# Shaping a minibinder against an NLI interacting factor-like phosphatase

The target is an NLI interacting factor-like phosphatase from Paracidovorax konjaci, possibly a single domain of the full protein.

Target sequence: MRPVLFLDLDDTLCLNAPYGGLHARQAVRVPGNAPPDFYERLFAPGAVAFMNTLLDEFQPGIVLTTSWLALLEREDFIEIFCRTGLQRVANALHAHWDAPSNRGTSRVEAIDAWLARYHEEGQPVLILDDVISGESLIGSFHEGCGRAVLCEVDQGLNEGHLNLARQALKRPYVNSQPWL

The starting design is a minibinder of 72 residues: MRERRHGPAAAYAFMERLEAALERAGSYEEKERALRRLLREYLGDEADEIDDAVIEFFLRNRRGLFRFLLEH

Predicted structure:
């Protein structure tokens, strides 16, 4: 069964050093104004390698949870991923590719809403986030079941996260919260 | 090139005031108003150019907001 992978961008792929979501919005809206090194420096190289390793191994469906969803459309994300070494992510976007935290809903609530609608029983689940944007995931059922990999501030995804991520993607996920 | 208006202390003070206001806010609309008011105090009239999509982004990404404040 194809796993699903919930993907944040800030502090997971993008360290805002120096570019982030507002720069991405401008780069897609006014391409001539993008810095010449924008796509080279948007995502951390270690996080790009991490994602490509997992996608080669598991071919998961990608669902974006990032705050950049307020700024960008699906086509914009595809362009960005294709130009940053993440063609595999662009190709793996789920049909139901976004789980936005609209109107102040928490990250865990956005993920739970997506799972309630689309999760198939036993489908493996991995959540990639950070301790700030993913604060609501700390202490959650998903974290307790080993489904959340939470980066520290300014860390980004790296080789140290691979074991937990692989374990989550190998194991069937049964959500024991039946109200979801 | 935009000349930097504020030092880091102003950005930290902004974030403290924002978090206090967000704790008191009962709705998204109250949160939006609080952030826009603080942005206008910090940026003056330039805050009026910040559209609703960017406000929503800032409310979801406090680190992104803080970085923005440090740059302005």
């Amino acid at each position: 069964m194809r796993p699903v992978l919930f993907l944040d961008l800030d502090d997971t792929l993008c360290l805002n050093a120096p570019y982030g979501g507002l720069h991405a919005r401008q780069a897609v809206r006014v391409p001539g104004n993008a810095p010449p090194d924008f796509y080279e420096r948007l995502f951390a190289p270690g996080a790009v390698a991490f994602m490509n390793t997992l996608l080669d191994e598991f071919q998961p469906g990608i669902v974006l949870t990032t705050s950049w969803l307020a700024l960008l459309e699906r086509e914009d994300f595809i362009e960005i991923f294709c130009r940053t070494g993440l063609q595999r992510v662009a190709n793996a976007l789920h049909a139901h590719w976004d789980a936005p935290s609209n109107r102040g809903t928490s990250r865990v609530e956005a993920i739970d809403a997506w799972l309630a609608r689309y999760h198939e029983e036993g489908q493996p689940v991995l959540i990639l986030d950070d301790v700030i944007s993913g604060e609501s995931l700390i202490g959650s059922f998903h974290e307790g079941c080993g489904r959340a990999v939470l980066c520290e501030v300014d860390q980004g995804l790296n080789e140290g996260h691979l074991n937990l991520a692989r374990q989550a993607l190998k194991r069937p996920y049964v959500n024991s919260q039946p109200w979801l | 090139m935009r000349e930097r208006r504020h030092g880091p202390a102003a950005a930290y003070a902004f974030m403290e005031r924002l978090e206090a206001a967000l704790e008191r806010a009962g709705s998204y609309e109250e949160k939006e108003r609080a952030l826009r008011r603080l942005l206008r105090e910090y940026l003056g009239d330039e805050a009026d150019e910040i559209d609703d999509a960017v406000i929503e982004f800032f409310l979801r990404n406090r680190r992104g907001l803080f970085r923005f404040l440090l740059e302005h």

The site on the target combines helical residues, including Leu22, Arg25, Ser67, Trp68 and Leu71, with loop residues such as Asp10, Asp11, Asn16, Ser101 to Gly104, and Asp154. All structures and effects on binding described here are computed, and none has been tested experimentally.

Each candidate adds mutations to the running best and is compared with it. The starting design, which has no reliable modeled placement on the target, holds that role first.

## Helix 4 and the turn into helix 5

Candidate 1 combines Y28F, E56K and N61M, and ranks lower. The mutations sit in binder helix 2, helix 4 and the following loop, respectively. Neither design docks convincingly, so contacts cannot explain the difference.

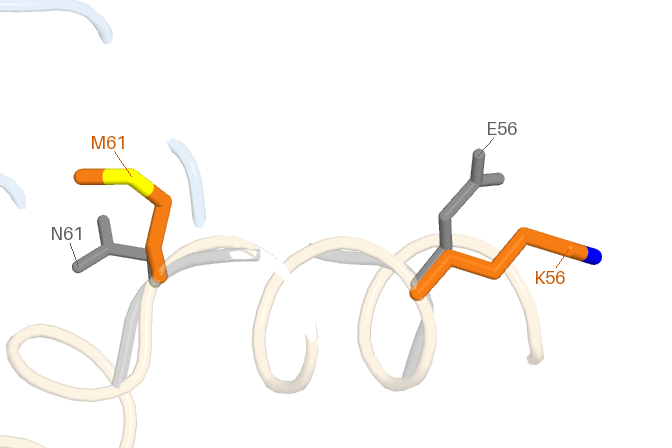
N61M and E56K, with the old binder laid onto the new pose and no target residue near enough to draw; close-ups show old side chains in gray, new ones in orange and target residues in blue. Each close-up shows one of several predicted models, with close polar atoms joined by dashes; some don't hold up in repeat predictions, and the text doesn't count them.

With R60Q and R63S, candidate 2 ranks far higher and becomes the running best. A credible pose appears: binder Gln60 in helix 4 rests against target Ser67, while Ser63 in helix 5 grazes target Asp11. A shorter, neutral side chain at 60 may fit where arginine cannot, though this pair does not separate the mutations.

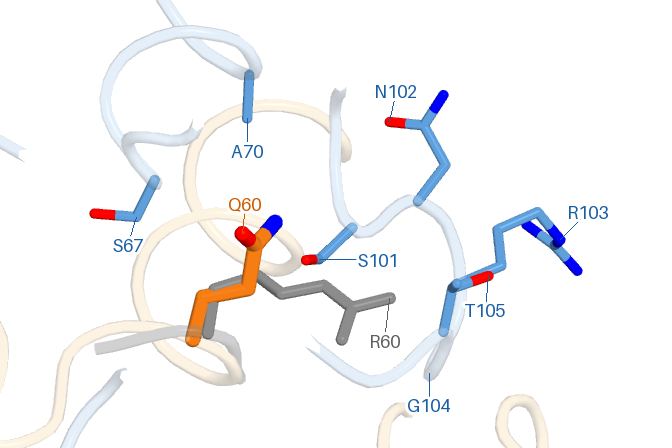
R60Q near target Ser67, Ala70 and Ser101 to Thr105.

Candidate 3, carrying F57L and N61R, ranks far lower. In the running best, binder Phe57 lies against target Gly21, Leu22, Ser67, Trp68 and Leu71, and binder Asn61 hydrogen-bonds to target Asp10. Shrinking the first and lengthening the second leaves no dependable pose, suggesting that at least one anchors the binder.

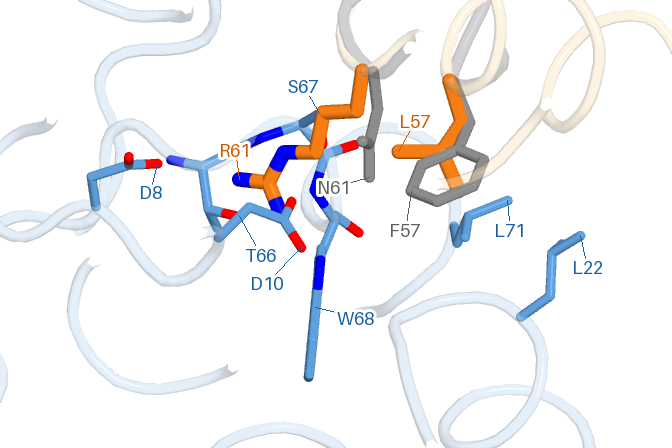
F57L and N61R laid onto the earlier design's pose, near target Asp10, Leu22, Ser67, Trp68 and Leu71.

E3P and S63R lift candidate 4 to a higher rank, and both carry forward. Binder position 3, in a loop, has no lasting target contact either way. The restored Arg63 forms salt bridges with target Asp11 and Asp154 and leans on Ile132, a plausible advantage over serine in this acidic spot. Binder Glu56 also reaches target Asn102, although binder Arg67 and Glu71 lose hydrogen bonds to the target's Asn16 backbone and His23, respectively. With arginine back at 63, R60Q looks like the source of the earlier jump.

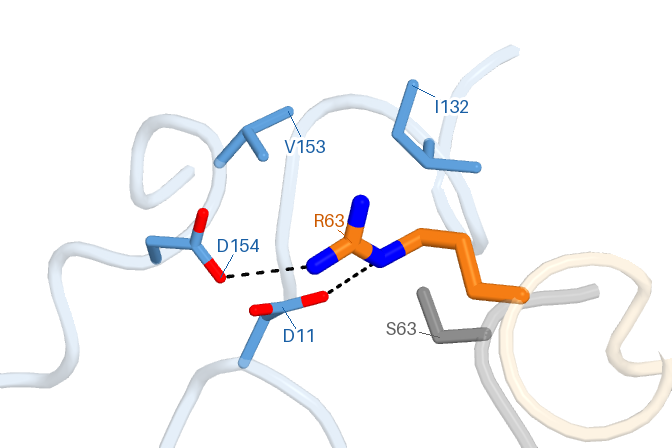
S63R beside target Asp11, Ile132, Val153 and Asp154.

## The Arg103 loop, the hydrophobic patch and the binder's scaffold

Candidate 5 introduces Y28E and E56Y and ranks lower. Binder Glu56 sits against target Ala70 and Asn102 and hydrogen-bonds to the Arg103 backbone; tyrosine only lies against Arg103. Binder position 28 keeps its contact with Arg103 and adds target Gly104, and binder Glu32 gains a salt bridge to Arg103. These additions apparently fail to replace what glutamate provides at 56.

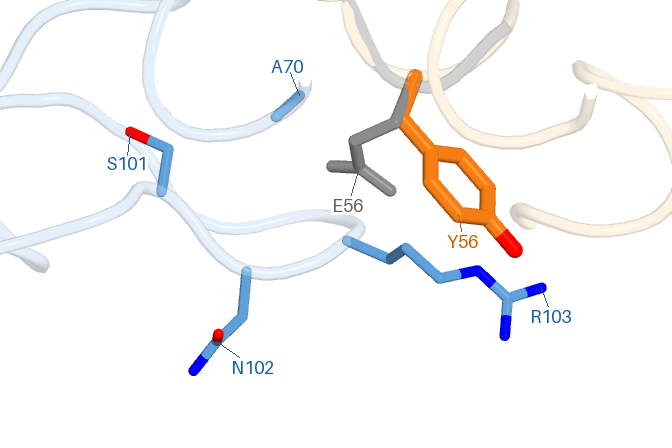
E56Y near target Ala70, Ser101, Asn102 and Arg103.

D51R with F57Y also ranks lower, as candidate 6. Reversing the charge of binder loop residue Asp51 breaks its salt bridge with target Arg25. Tyr57 still meets target Leu22, Ser67 and Leu71 but loses Trp68, perhaps because its hydroxyl fits this largely hydrophobic patch poorly.

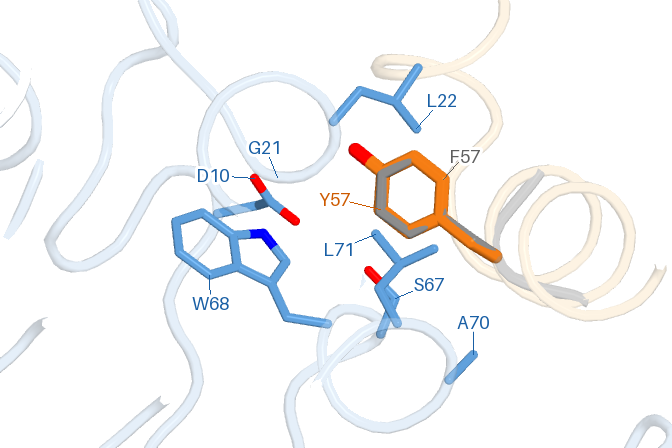
F57Y among target Leu22, Ser67, Trp68 and Leu71.

Candidate 7 brings G7P, L38F and F66L, ranks higher and takes over as the running best. These binder positions, in a loop, helix 2 and helix 5, have no persistent target contact before or after, so the interface offers no explanation. A stiffer loop or better internal packing is possible.

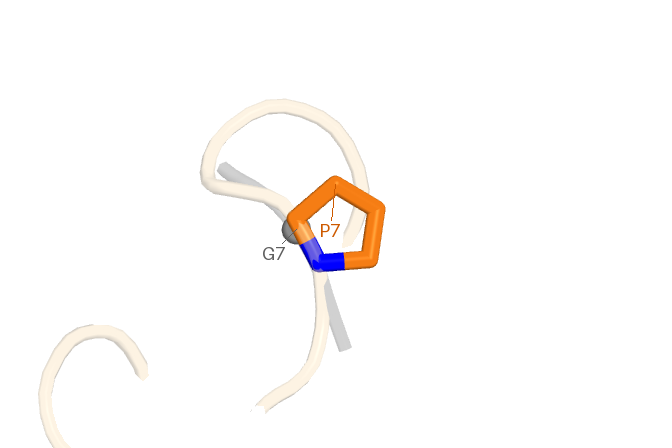
G7P, with no target residue close enough to be drawn.

Pairing E56S with F57V gives candidate 8 a lower rank. Binder Ser56 only brushes target Ala70, and Val57 retains just Leu71 from phenylalanine's patch. Binder Gln60 also lets go of target Ser101 and Asn102, and binder Asn61 loses a hydrogen bond to target Ser67. Although binder Arg63 picks up target Val153, the smaller side chains seem to loosen helix 4.

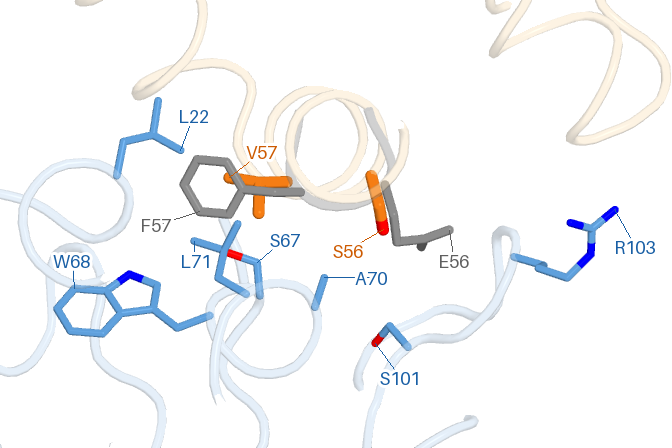
F57V and E56S near target Leu22, Trp68, Ala70, Leu71 and Arg103.

Candidate 9, with Y28W and R63M, ranks about level, and the running best stays. Binder Trp28 extends tyrosine's contact with target Arg103 to Gly104, while Met63 gives up arginine's salt bridges and its contact with target Ile132. Either the effects offset each other or those bridges matter less than they appear to.

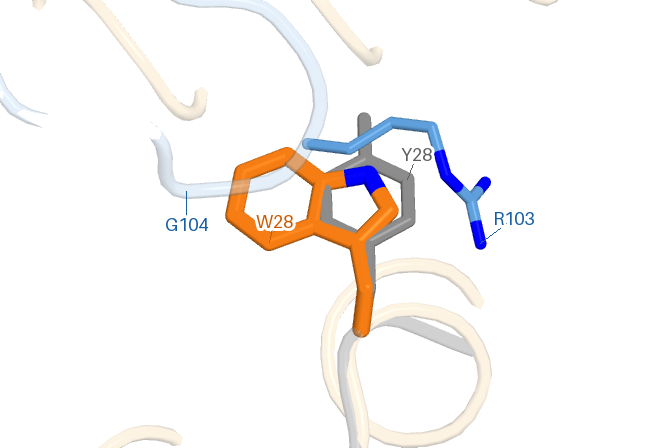
Y28W beside target Arg103 and Gly104.

## Around target Ser67

E56A and Q60V place candidate 10 lower. Binder Gln60 touches target Ser67 and Ser101 and hydrogen-bonds to Asn102; valine keeps only Ser67. Binder Ala56 scarcely reaches target Ala70. Both replacements are short and nonpolar, and losing the hydrogen bonds to the target loop probably accounts for the drop.

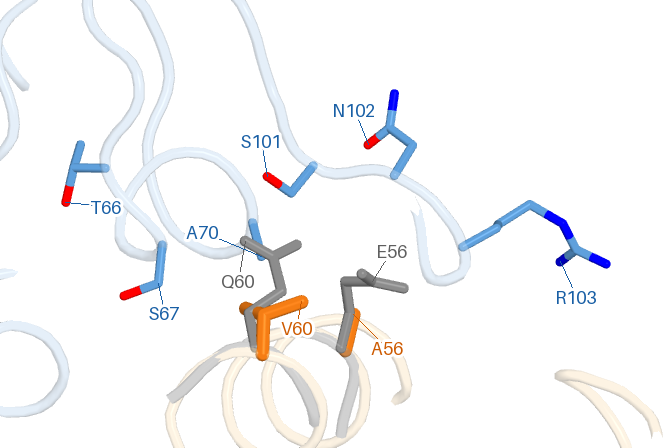
Q60V and E56A near target Ser67, Ala70 and Ser101 to Arg103.

Candidate 11 tries F57Y with Q60E and ranks lower. Binder Tyr57 again loses target Trp68, this time adding Gly21. Glu60 matches glutamine in size but is charged and lacks its amide hydrogen-bond donor, and it retains only target Ser67. Binder Glu56 loses target Asn102 too, and binder Asn61 its bond to Ser67, so shape alone seems insufficient.

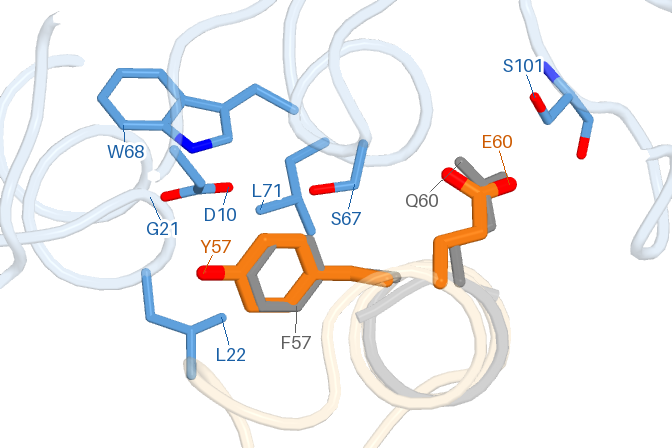
F57Y and Q60E near target Gly21, Leu22, Ser67, Trp68 and Ser101.

For candidate 12, Q60I and E71W, the rank is lower. Binder Ile60 holds target Ser67 but not Ser101 or Asn102, and binder Glu56 also slips from Asn102. In helix 5, Trp71 loses glutamate's faint contact with target His23. Position 60, where more is given up, is the likelier cause.

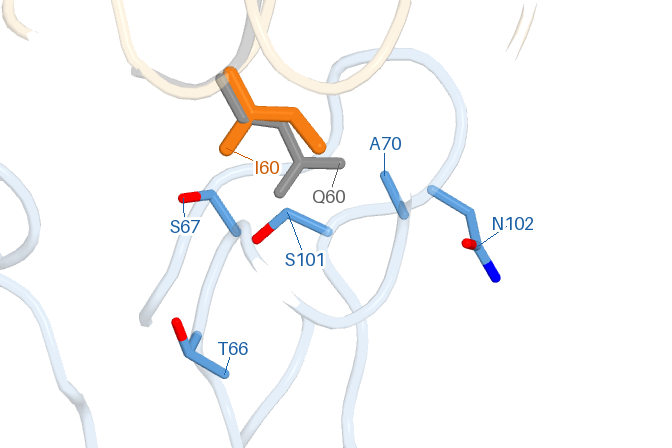
Q60I near target Thr66, Ser67, Ala70, Ser101 and Asn102.

## Helix 5 and the polar contacts around helix 4

Candidate 13 carries D51H, R67Y and F68I and ranks lower. Binder Tyr67 keeps arginine's contact with target Asn16 and adds a hydrogen bond to Asp154, while Ile68, like phenylalanine, meets target Leu22. The clearest loss is at binder position 51, where histidine hardly touches target Arg25, although the smaller side chain at 68 could contribute.

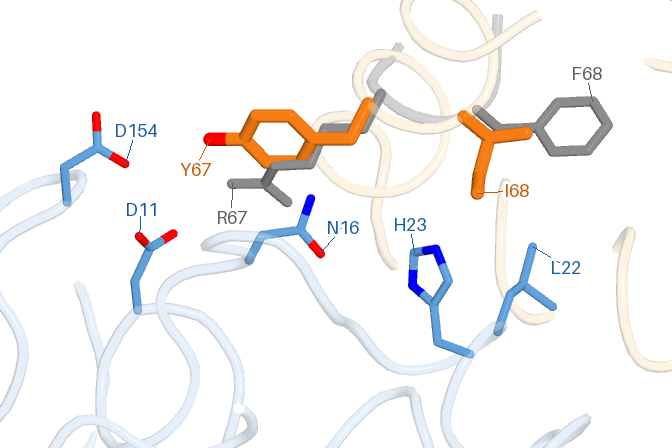
R67Y and F68I near target Asn16, Leu22, His23 and Asp154.

With Q60L and R67Q, candidate 14 ranks lower. Binder Gln67 trades packing against target Asn16 for hydrogen bonds to the backbone of Asn16 and Pro18, and binder Phe57 adds target Gly21. Leu60, however, keeps only target Ser67, binder Glu56 loses target Asn102, and binder Arg63 loses target Ile132. Again, a hydrophobic residue seems a poor partner for the polar loop.

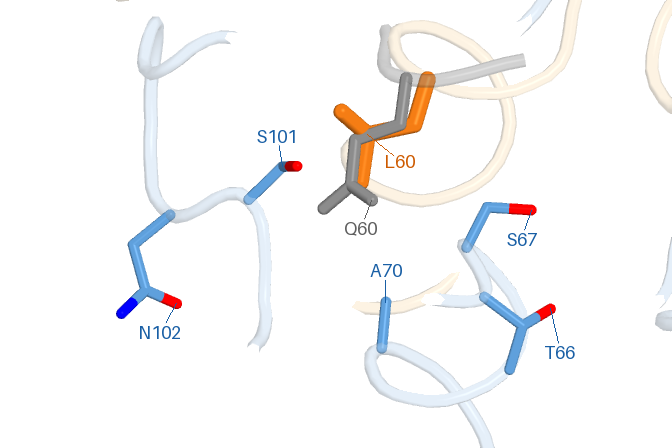
Q60L near target Thr66, Ser67, Ala70, Ser101 and Asn102.

A53W, Q60Y and N61T send candidate 15 far lower. No reliable pose remains. Binder Ala53, in helix 4, lies just within reach of target Arg25, Ala70 and Leu71, so tryptophan may crowd that space. The candidate also replaces both Gln60 and Asn61, whose amides hydrogen-bond to the target, leaving the cause unresolved.

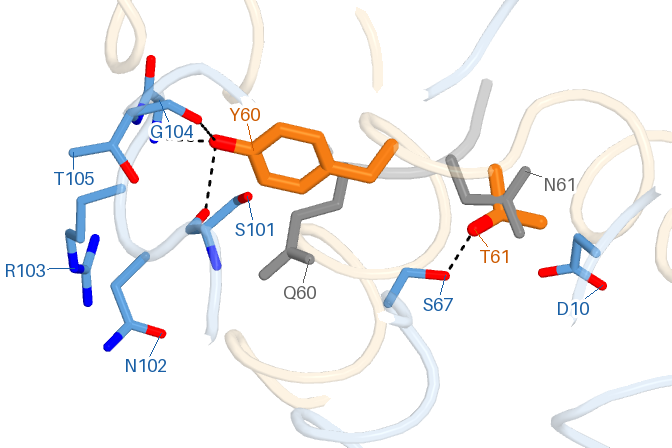
Q60Y and N61T near target Asp10, Ser67 and Ser101 to Thr105.

Candidate 16, R67I with E71R, ranks much the same and is not kept. Binder Ile67 preserves the contact with target Asn16, and Arg71 swaps a glancing contact with target His23 for hydrogen bonds to Asn16 and the backbone of Asn16 and Pro18. Binder Tyr28 adds target Gly104, and binder Arg63 shifts from target Ile132 to Val153. Extra hydrogen bonds at this edge bring no clear predicted benefit.

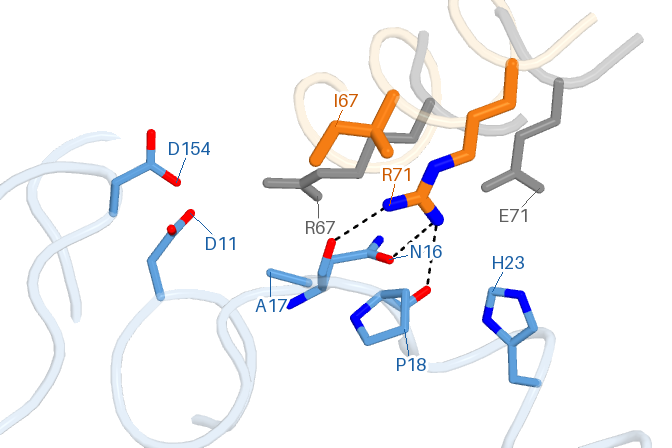
E71R and R67I near target Asn16, Ala17, Pro18 and His23.

D51Q and N61K leave candidate 17 ranking far lower. Binder Gln51 reduces the salt bridge with target Arg25 to a hydrogen bond. Lys61 merely rests against target Asp10 despite their opposite charges, losing asparagine's hydrogen bonds to Asp10 and Ser67. Binder Gln60 loses its bond to target Asn102 and binder Arg63 leaves target Ile132, though binder Arg67 regains the target's Asn16 backbone. Precise geometry at 61 probably matters more than charge.

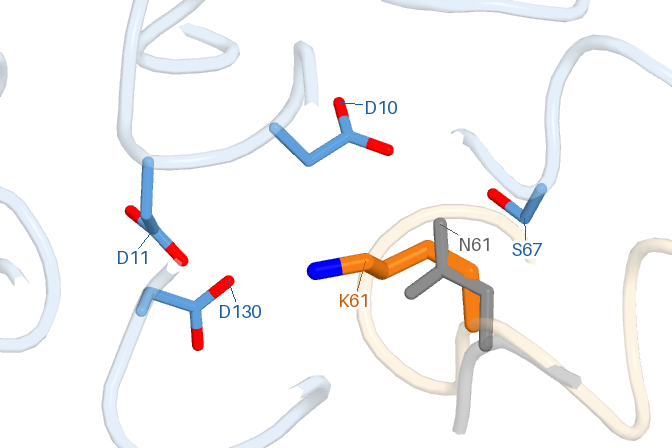
N61K near target Asp10, Asp11, Ser67 and Asp130.

## The complete interface

The overall best is candidate 7, which differs from the start by E3P, G7P, L38F, R60Q and F66L. It ranks far higher than the starting design and has a confidently predicted interface.

Final sequence: MRPRRHPPAAAYAFMERLEAALERAGSYEEKERALRRFLREYLGDEADEIDDAVIEFFLQNRRGLLRFLLEH

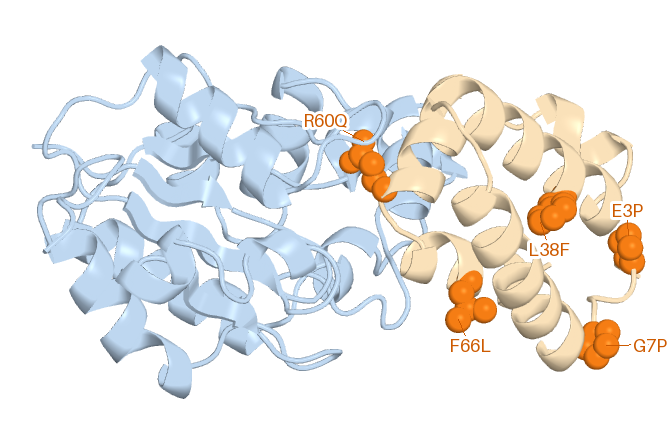
The whole final complex, with the target pale blue, the binder pale orange and side chains that differ from the start as orange spheres.

The predictions favor an interface centered on binder helix 4 and the loop after it, though mutations always come in groups and individual preferences are inferred. Phe57 supplies a nonpolar ring against target Leu22, Ser67, Trp68 and Leu71, with binder Val54, Phe58 and Phe68 also covering Leu22. Gln60 offers a neutral amide to target Asn102, Asn61 a short amide to target Asp10 and Ser67, and Glu56 a hydrogen-bond acceptor to the target's Arg103 backbone.

Around this center, the models favor complementary charges: binder Asp51 with target Arg25, binder Glu29 with target Arg103 and, less decisively, binder Arg63 with target Asp11 and Asp154. Binder positions 28, 67 and 71 appear more tolerant.

On these predictions, the changes to avoid are smaller or hydroxyl-bearing side chains at 57, hydrophobic or charged ones at 60, replacing Asn61 even with a basic residue, and removing the acid at 51 or 56.